Mutating a minibinder against the 3-isopropylmalate dehydratase small subunit

Target, the bacterial 3-isopropylmalate dehydratase small subunit: MKRQLGRAWVFGDDVDTDLIYHNKYLAETDPEQMPQYAFEYYPGMEEFAKEVKPGDFVVAGKNFGCGSSREHAVYCLKYAGVPCILAETCSRIYYRNAINNGYPVLFVKGLSQSIKAGEIRTGDLLEVDLDTGAIRVERTGQELYGDAVSDLERDIMRAGGLFQYMKLARNR

Starting binder: MTIREELKKLITKHYKEGLKKGDEFVVYEEEDKEEYISEMLEMLDEIMELIGFEDTEESRKSMKNFVKKYLSLF

The predicted pose of the binder on its target:
């Protein structure tokens, strides 16, 4: 079965890059060390880095990753073992950084309202199929659908990032 | 015009169209424009070095086509 099973960590709208990964930690250059700082300054999620397990999901509303460009905000989640981000909308800069590093963002229409309505909550067990974008919330039986990635996005993800993709293209 | 100048024009045009039209999922902000363009050009400089880009009529066309395809992701 291709579905990934993990618990949701549910955020709101306008989760900016300083809330994801605070600028005081920008001197860190080892991606394996970045997860320890994830969401440390997000009110109510200060324990995320200590409690997150590989396979858990980040769930957010509109405008995820707004603010200044910060690859650390991608790395801190990717290297925490979060398989993808579920968001209603995402800033263009964050999304580019995610794609360039082979890190999937699934766009889910209406997710901001679903969060506000309590239809998905932190601690809920989710089944997510990264190939189809299908999402099931175990507590409620609710099904949601994220958009499928394009062929180019998939090729970049399979290569492990944009530069790895370009290396393979050069050799052909 | 240099290839870098041509790529900057493509990126800038694409970003401005995103600001006007919007997108269902990807959010464009005016205050992000200059940072985005600068980082895109830096990335493309690195890619061109990585692949050993030599500026010819054929290689320019190929690079511009790739950048248009890449930009269509956003």
């Amino acid at each position: 079965m291709k579905r990934q099973l993990g618990r949701a960590w549910v955020f709101g709208d306008d989760v900016d890059t300083d809330l994801i990964y605070h600028n005081k930690y920008l001197a860190e250059t080892d991606p394996e060390q970045m997860p320890q700082y994830a969401f440390e300054y997000y009110p109510g999620m200060e324990e995320f880095a200590k409690e997150v397990k590989p396979g858990d999901f980040v769930v957010a509303g509109k405008n995820f990753g707004c603010g200044s460009s910060r690859e650390h905000a991608v790395y801190c989640l990717k290297y925490a073992g979060v398989p993808c981000i579920l968001a209603e909308t995402c800033s263009r800069i964050y999304y580019r950084n995610a794609i360039n590093n082979g890190y999937p963002v699934l766009f889910v229409k209406g997710l901001s309202q679903s969060i506000k309505a309590g239809e998905i909550r932190t601690g809920d067990l989710l089944e997510v199929d990264l190939d189809t974008g299908a999402i099931r919330v175990e507590r409620t039986g609710q099904e949601l659908y994220g958009d499928a990635v394009s062929d180019l996005e998939r090729d970049i993800m399979r290569a492990g990032g944009l530069f790895q993709y370009m290396k393979l293209a050069r050799n052909r | 015009m240099t290839i870098r100048e041509e790529l900057k024009k493509l990126i800038t045009k694409h970003y401005k169209e995103g600001l006007k039209k919007g997108d269902e999922f990807v959010v464009y902000e005016e205050e992000d424009k200059e940072e985005y363009i600068s980082e895109m050009l830096e990335m493309l400089d690195e890619i061109m070095e990585l692949i050993g880009f030599e500026d010819t009529e054929e290689s320019r066309k190929s690079m511009k086509n790739f950048v248009k395809k890449y930009l269509s992701l956003f």

However plausible, all structures and binding effects below were computed, not measured.

1. The binder was modified through Y15A, D32E and G52E, and its predicted affinity rose. Loop residue Gly52 had made no lasting contact, whereas Glu52 formed a salt bridge with target Arg170. Ala15 in helix 1 gave up the tyrosine's packing against target Arg92, and loop residue Glu32 only grazed target Ile93, where the aspartate had packed. The new charge pair may have outweighed these losses, but no mutation was tested alone. This mutant became the current lead.

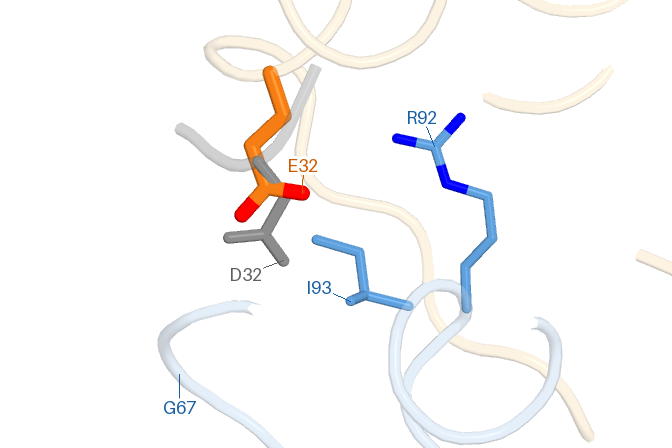
D32E near target Gly67, Arg92 and Ile93, with the old side chain gray, the new one orange and target residues blue. Only one of the repeated predictions is pictured each time, with dashes for its possible hydrogen bonds; only those that persist from model to model count as bonds in the text.

2. The L50Y, I51W mutant was expected to bind more weakly than the current lead. In helix 2, Tyr50 lay against target Phe163 and Lys167, as the leucine had. Trp51 kept the isoleucine's contacts with target Met166 and Arg170, adding Ala169 and a backbone hydrogen bond to Arg170. The contacts did not explain the decline, though the extra aromatic bulk may have fitted poorly. The pair was dropped.

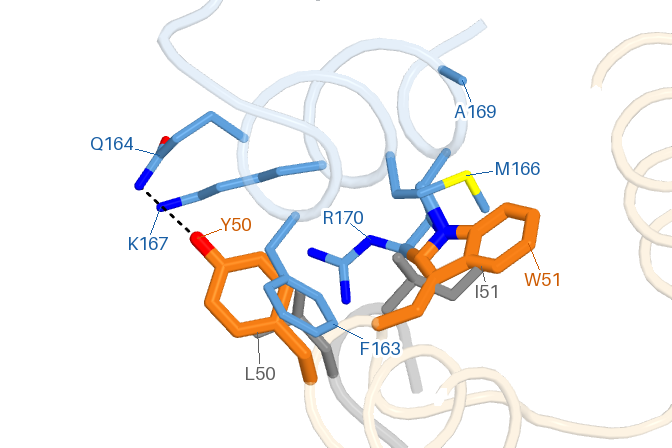
L50Y and I51W with target Phe163, Gln164, Met166, Lys167, Ala169 and Arg170.

3. In terms of predicted binding, V27Q left the binder on par with the current lead. The backbone of loop residue Val27 had hydrogen-bonded to the backbones of target Cys90 and Arg92. Gln27 made no stable contact, and binder Phe25 also let go, while binder Phe66 gained target Leu162. The loop's pairing thus seemed dispensable in this design. The mutation was not kept.

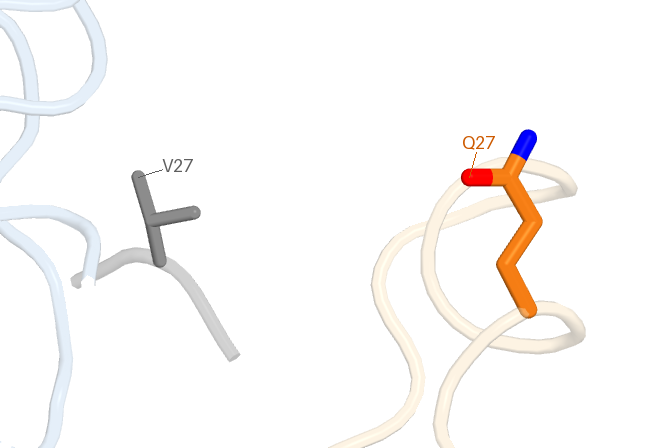
V27Q, with the old binder overlaid on the new pose.

4. Summary for F25H with L73N: a predicted setback. In the loop, His25 still touched target Phe107 but lost the phenylalanine's contact with Asp147 and backbone bond to Cys90. In helix 3, Leu73 had rested against target Ile99, Leu152 and Glu153; Asn73 retained Ile99 and hydrogen-bonded to Ser150. Either polar replacement could have weakened hydrophobic packing, and neither was kept.

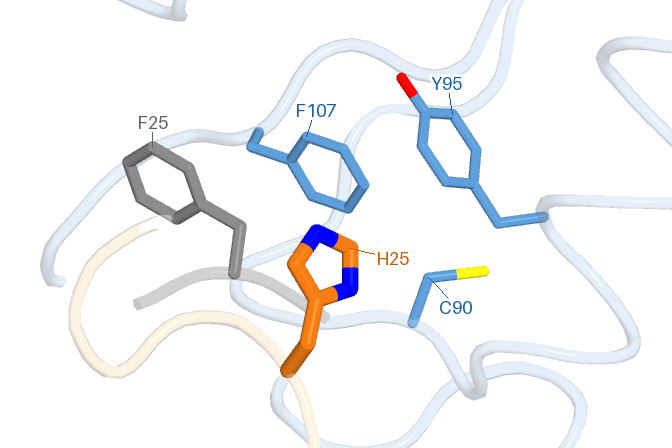
F25H with target Cys90, Tyr95 and Phe107, the old binder overlaid on the new pose.

5. For binding to the target, L50Y alone was predicted to be beneficial. Tyr50 had the same target partners as the leucine, Phe163 and Lys167, but its ring plausibly suited the aromatic neighbor and the lysine's aliphatic stem better. Binder Ile51, Met63 and Phe66 gained contacts with target Lys167, Met166 and Leu162, respectively. The result pointed to I51W as the liability in mutant 2. The L50Y mutant became the current lead.

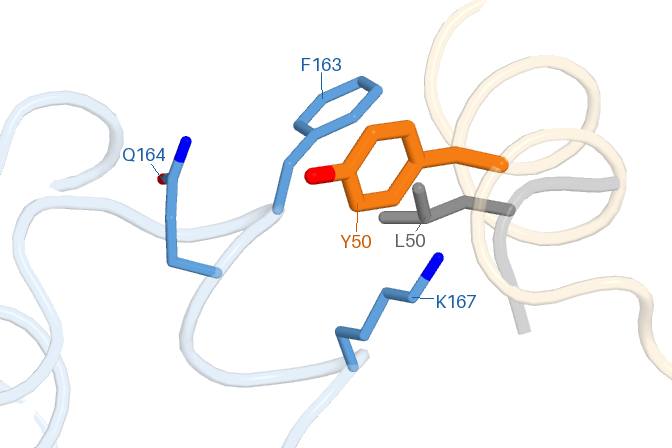
L50Y with target Phe163, Gln164 and Lys167.

6. When M43F and K69V were introduced, modelled binding weakened. In helix 2, Met43 had contacted target Leu162, and Phe43 also reached Asn100 and Phe163. In helix 3, Val69 settled against target Leu152, which the lysine had only brushed. Binder Phe25 lost target Phe107, but the local contacts offered no clear cause. The current lead was unchanged.

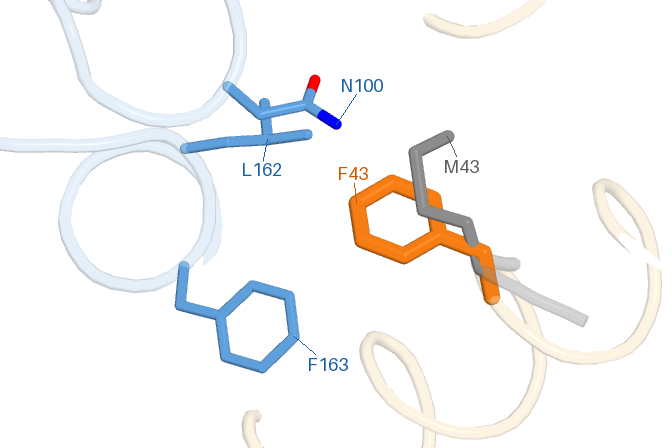
M43F with target Asn100, Leu162 and Phe163.

7. The binder was altered through M63S and F66L, and its predicted affinity fell sharply. In helix 3, Met63 had covered target Met166, while Phe66 had nestled among target Leu152, Leu162, Tyr165 and Met166. The mutant could not be placed reliably on the target, so its contacts were unknown. Smaller side chains probably left this hydrophobic patch underfilled, although their effects could not be separated. Both mutations were discarded.

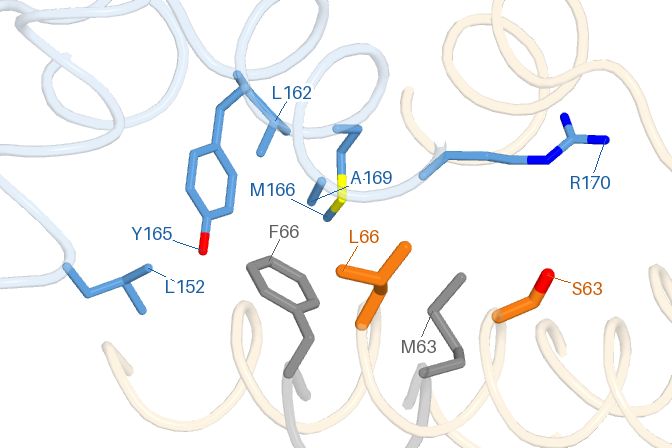
M63S and F66L with target Leu152, Leu162, Tyr165, Met166, Ala169 and Arg170.

8. The M40Y mutant was expected to bind far more weakly than the current lead. Met40 in helix 2 had only skimmed target Arg96, whereas Tyr40 pressed against it, and binder Tyr36 lost its packing with target Arg92. A rigid ring in place of flexible methionine may have disturbed the helix's fit, though these modest changes hardly explained so large a drop. Met40 stayed.

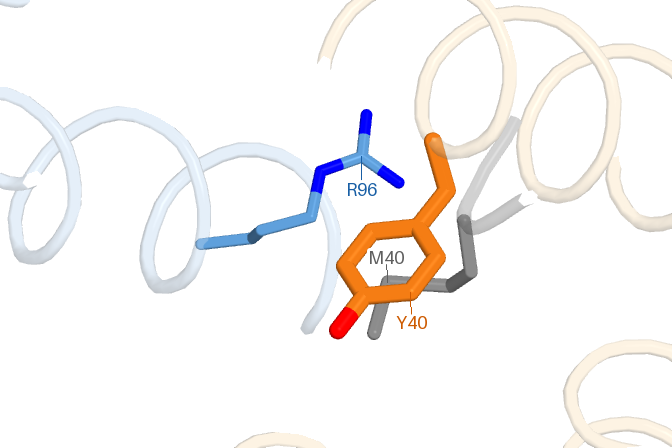
M40Y with target Arg96.

9. In terms of computed binding, F25Y with V26G left the binder level with the current lead. Phe25 had paired with the backbone of target Cys90 and leaned on Phe107, and Val26 had touched target Arg92. Neither new loop residue held a persistent contact. As in mutant 3, releasing this loop seemed to cost little. The pair was not carried forward.

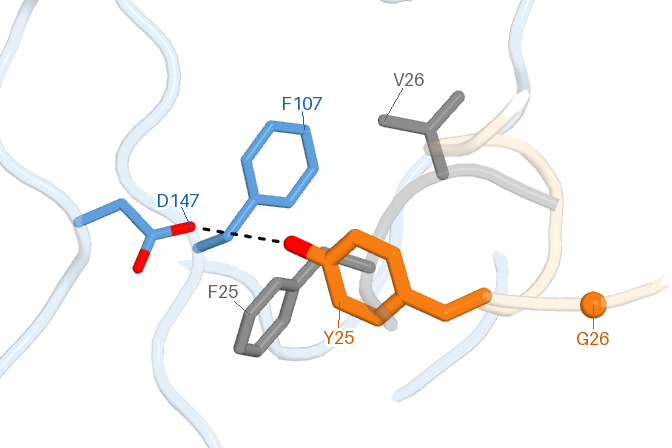
F25Y and V26G with target Phe107 and Asp147, the old binder overlaid on the new pose.

10. Summary for E39K with L73Q: a large predicted setback. Glu39 in helix 2 had formed a salt bridge with target Arg96, and binder Leu73 had sat against target Ile99, Leu152 and Glu153. No trustworthy bound arrangement emerged for the mutant. Repulsion between lysine and arginine was a plausible cause, as was a polar residue at position 73, echoing mutant 4. Neither mutation was kept.

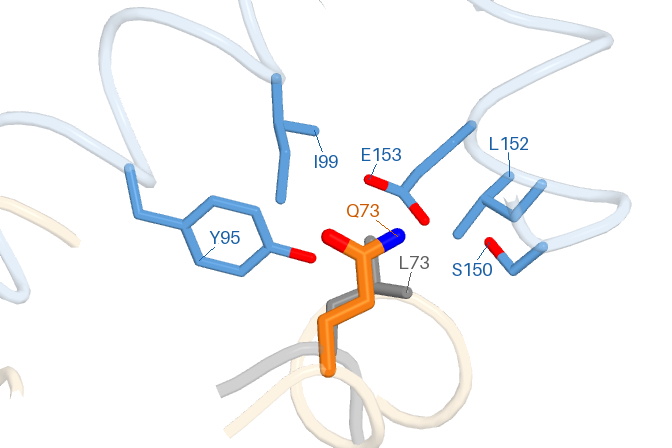
L73Q with target Tyr95, Ile99, Ser150, Leu152 and Glu153, the mutant overlaid on the earlier design's pose.

11. For binding to the target, A15Y with D23N was computed to be beneficial. The restored Tyr15, like the alanine, made no lasting target contact. Loop residue Asn23 lightly touched target Tyr95 and Phe107, where the aspartate had held no contact. Further along, binder Val27 packed against target Cys90, binder Glu29 hydrogen-bonded to the backbone of target Gly67, and binder Glu31 formed a salt bridge with target Arg92. Either mutation may have helped indirectly by reseating the loop. This mutant became the current lead.

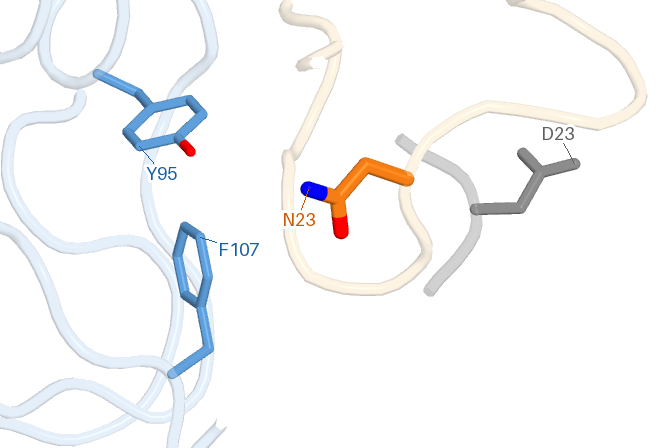
D23N with target Tyr95 and Phe107, the old binder overlaid on the new pose.

12. When F25Y was introduced alone, predicted binding weakened. Tyr25 stayed against target Phe107 and hydrogen-bonded to Asp147, but lost the phenylalanine's contact with Lys109. Binder residues 25 and 27 both lost their backbone pairing with target Cys90, and binder Val26 left target Tyr95 and Phe107. The hydroxyl may have drawn the loop aside; given mutants 3 and 9, the loop's position perhaps mattered only after reseating. Phe25 stayed.

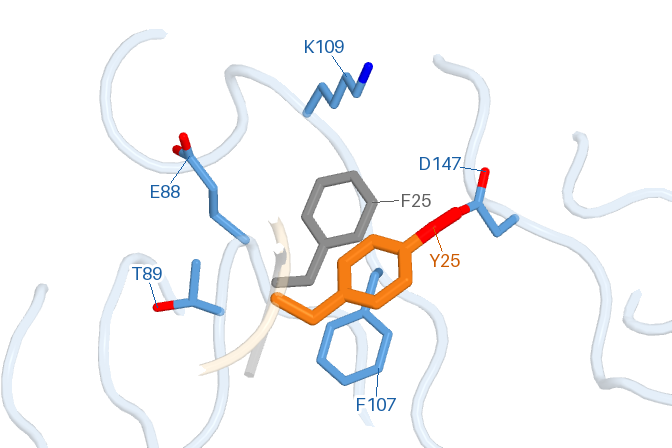
F25Y with target Glu88, Thr89, Phe107, Lys109 and Asp147.

13. The binder was changed through M63F, and its modelled affinity fell. Phe63 met target Met166 just as the methionine had, and binder Phe25 gained target Asp147, so the contacts left the result unexplained. Flexible methionine may simply have fitted this helix 3 site better than a ring, and it was retained.

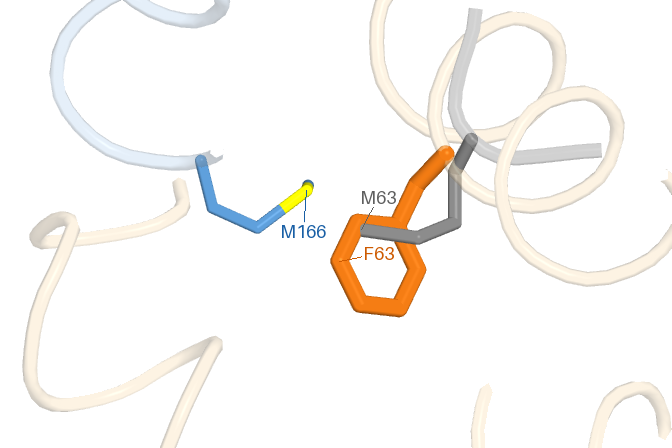
M63F with target Met166.

14. The K16E, F25Y, V27L mutant was expected to bind less tightly than the current lead. Position 16 in helix 1 had no stable target contact before or after. Tyr25 again bonded to target Asp147 and lost Lys109, this time keeping its backbone pairing with Cys90. Leu27 lost target Cys90 and held only a backbone hydrogen bond to Arg92. Binder Glu29 and Glu31 also lost their bonds to target Gly67 and Arg92, again suggesting a displaced loop. None of the mutations was kept.

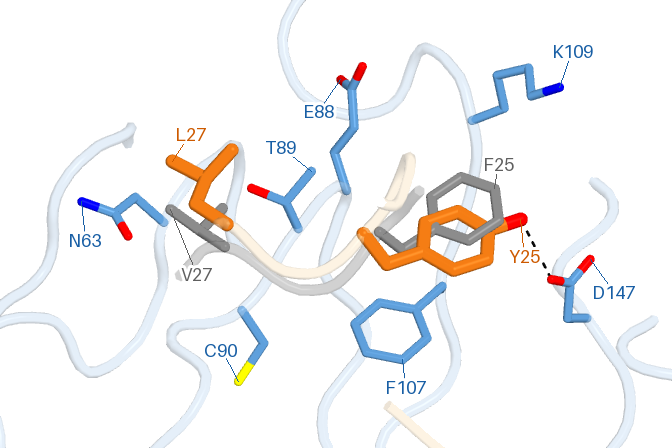
F25Y and V27L with target Asn63, Glu88, Thr89, Cys90, Phe107, Lys109 and Asp147.

15. In terms of predicted binding, E24Y, E29P and M63E made the binder far inferior to the current lead. In the loop, Tyr24 lost the glutamate's faint contacts with target Thr89 and Lys109. Pro29 gave up packing with target Cys66 and Ser91 and the hydrogen bond to Gly67. Glu63 scarcely reached target Met166, which the methionine had covered. Proline's restricted backbone and a charge beside the hydrophobic patch were both plausible causes. The mutant was set aside.

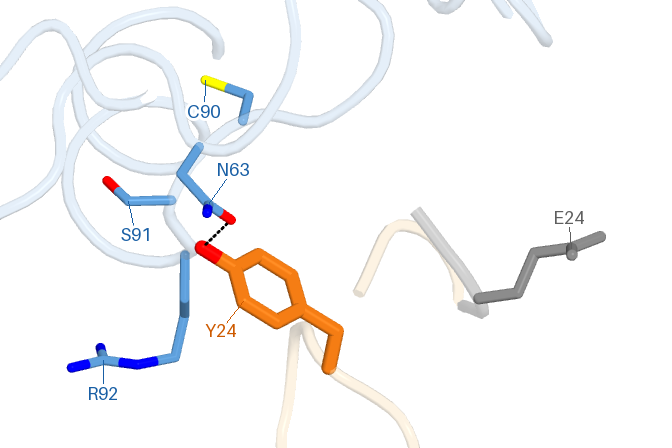
E24Y with target Asn63, Cys90, Ser91 and Arg92, the old binder overlaid on the new pose.

The best design was mutant 11, which carried D23N, D32E, L50Y and G52E and was predicted, with a confidently modelled interface, to bind far better than the start.

Final binder: MTIREELKKLITKHYKEGLKKGNEFVVYEEEEKEEYISEMLEMLDEIMEYIEFEDTEESRKSMKNFVKKYLSLF

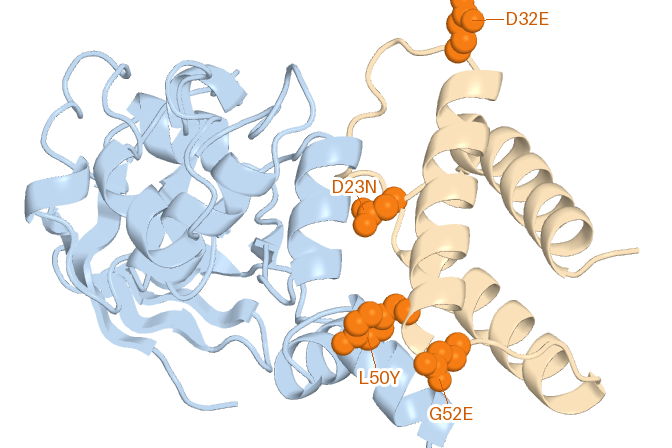
The final complex, with the target pale blue, the binder pale orange and side chains that differ from the start as orange spheres.

The predictions favored hydrophobic cover over target Leu152, Leu162, Phe163, Tyr165 and Met166, supplied by binder Met43, Ile47, Tyr50, Ile51, Met63 and Phe66, with binder Leu73 and Phe74 against target Ile99. Tyrosine at position 50 was the only gain traced to a single mutation. They also favored glutamates near the target's arginines: binder Glu31 by Arg92, Glu39 by Arg96 and Glu52 by Arg170, although this last pair ended with a backbone hydrogen bond instead of a salt bridge. In the best design, the loop preferred Phe25 and Val27, their backbones paired with target Cys90.

The predictions disfavored aromatic bulk at binder positions 40, 51 and 63, and tyrosine at 25 in the final loop. On evidence from combined mutations only, they also argued against phenylalanine at 43, lysine at 39, proline at 29, a smaller residue at 66, and polar side chains at 63 or 73.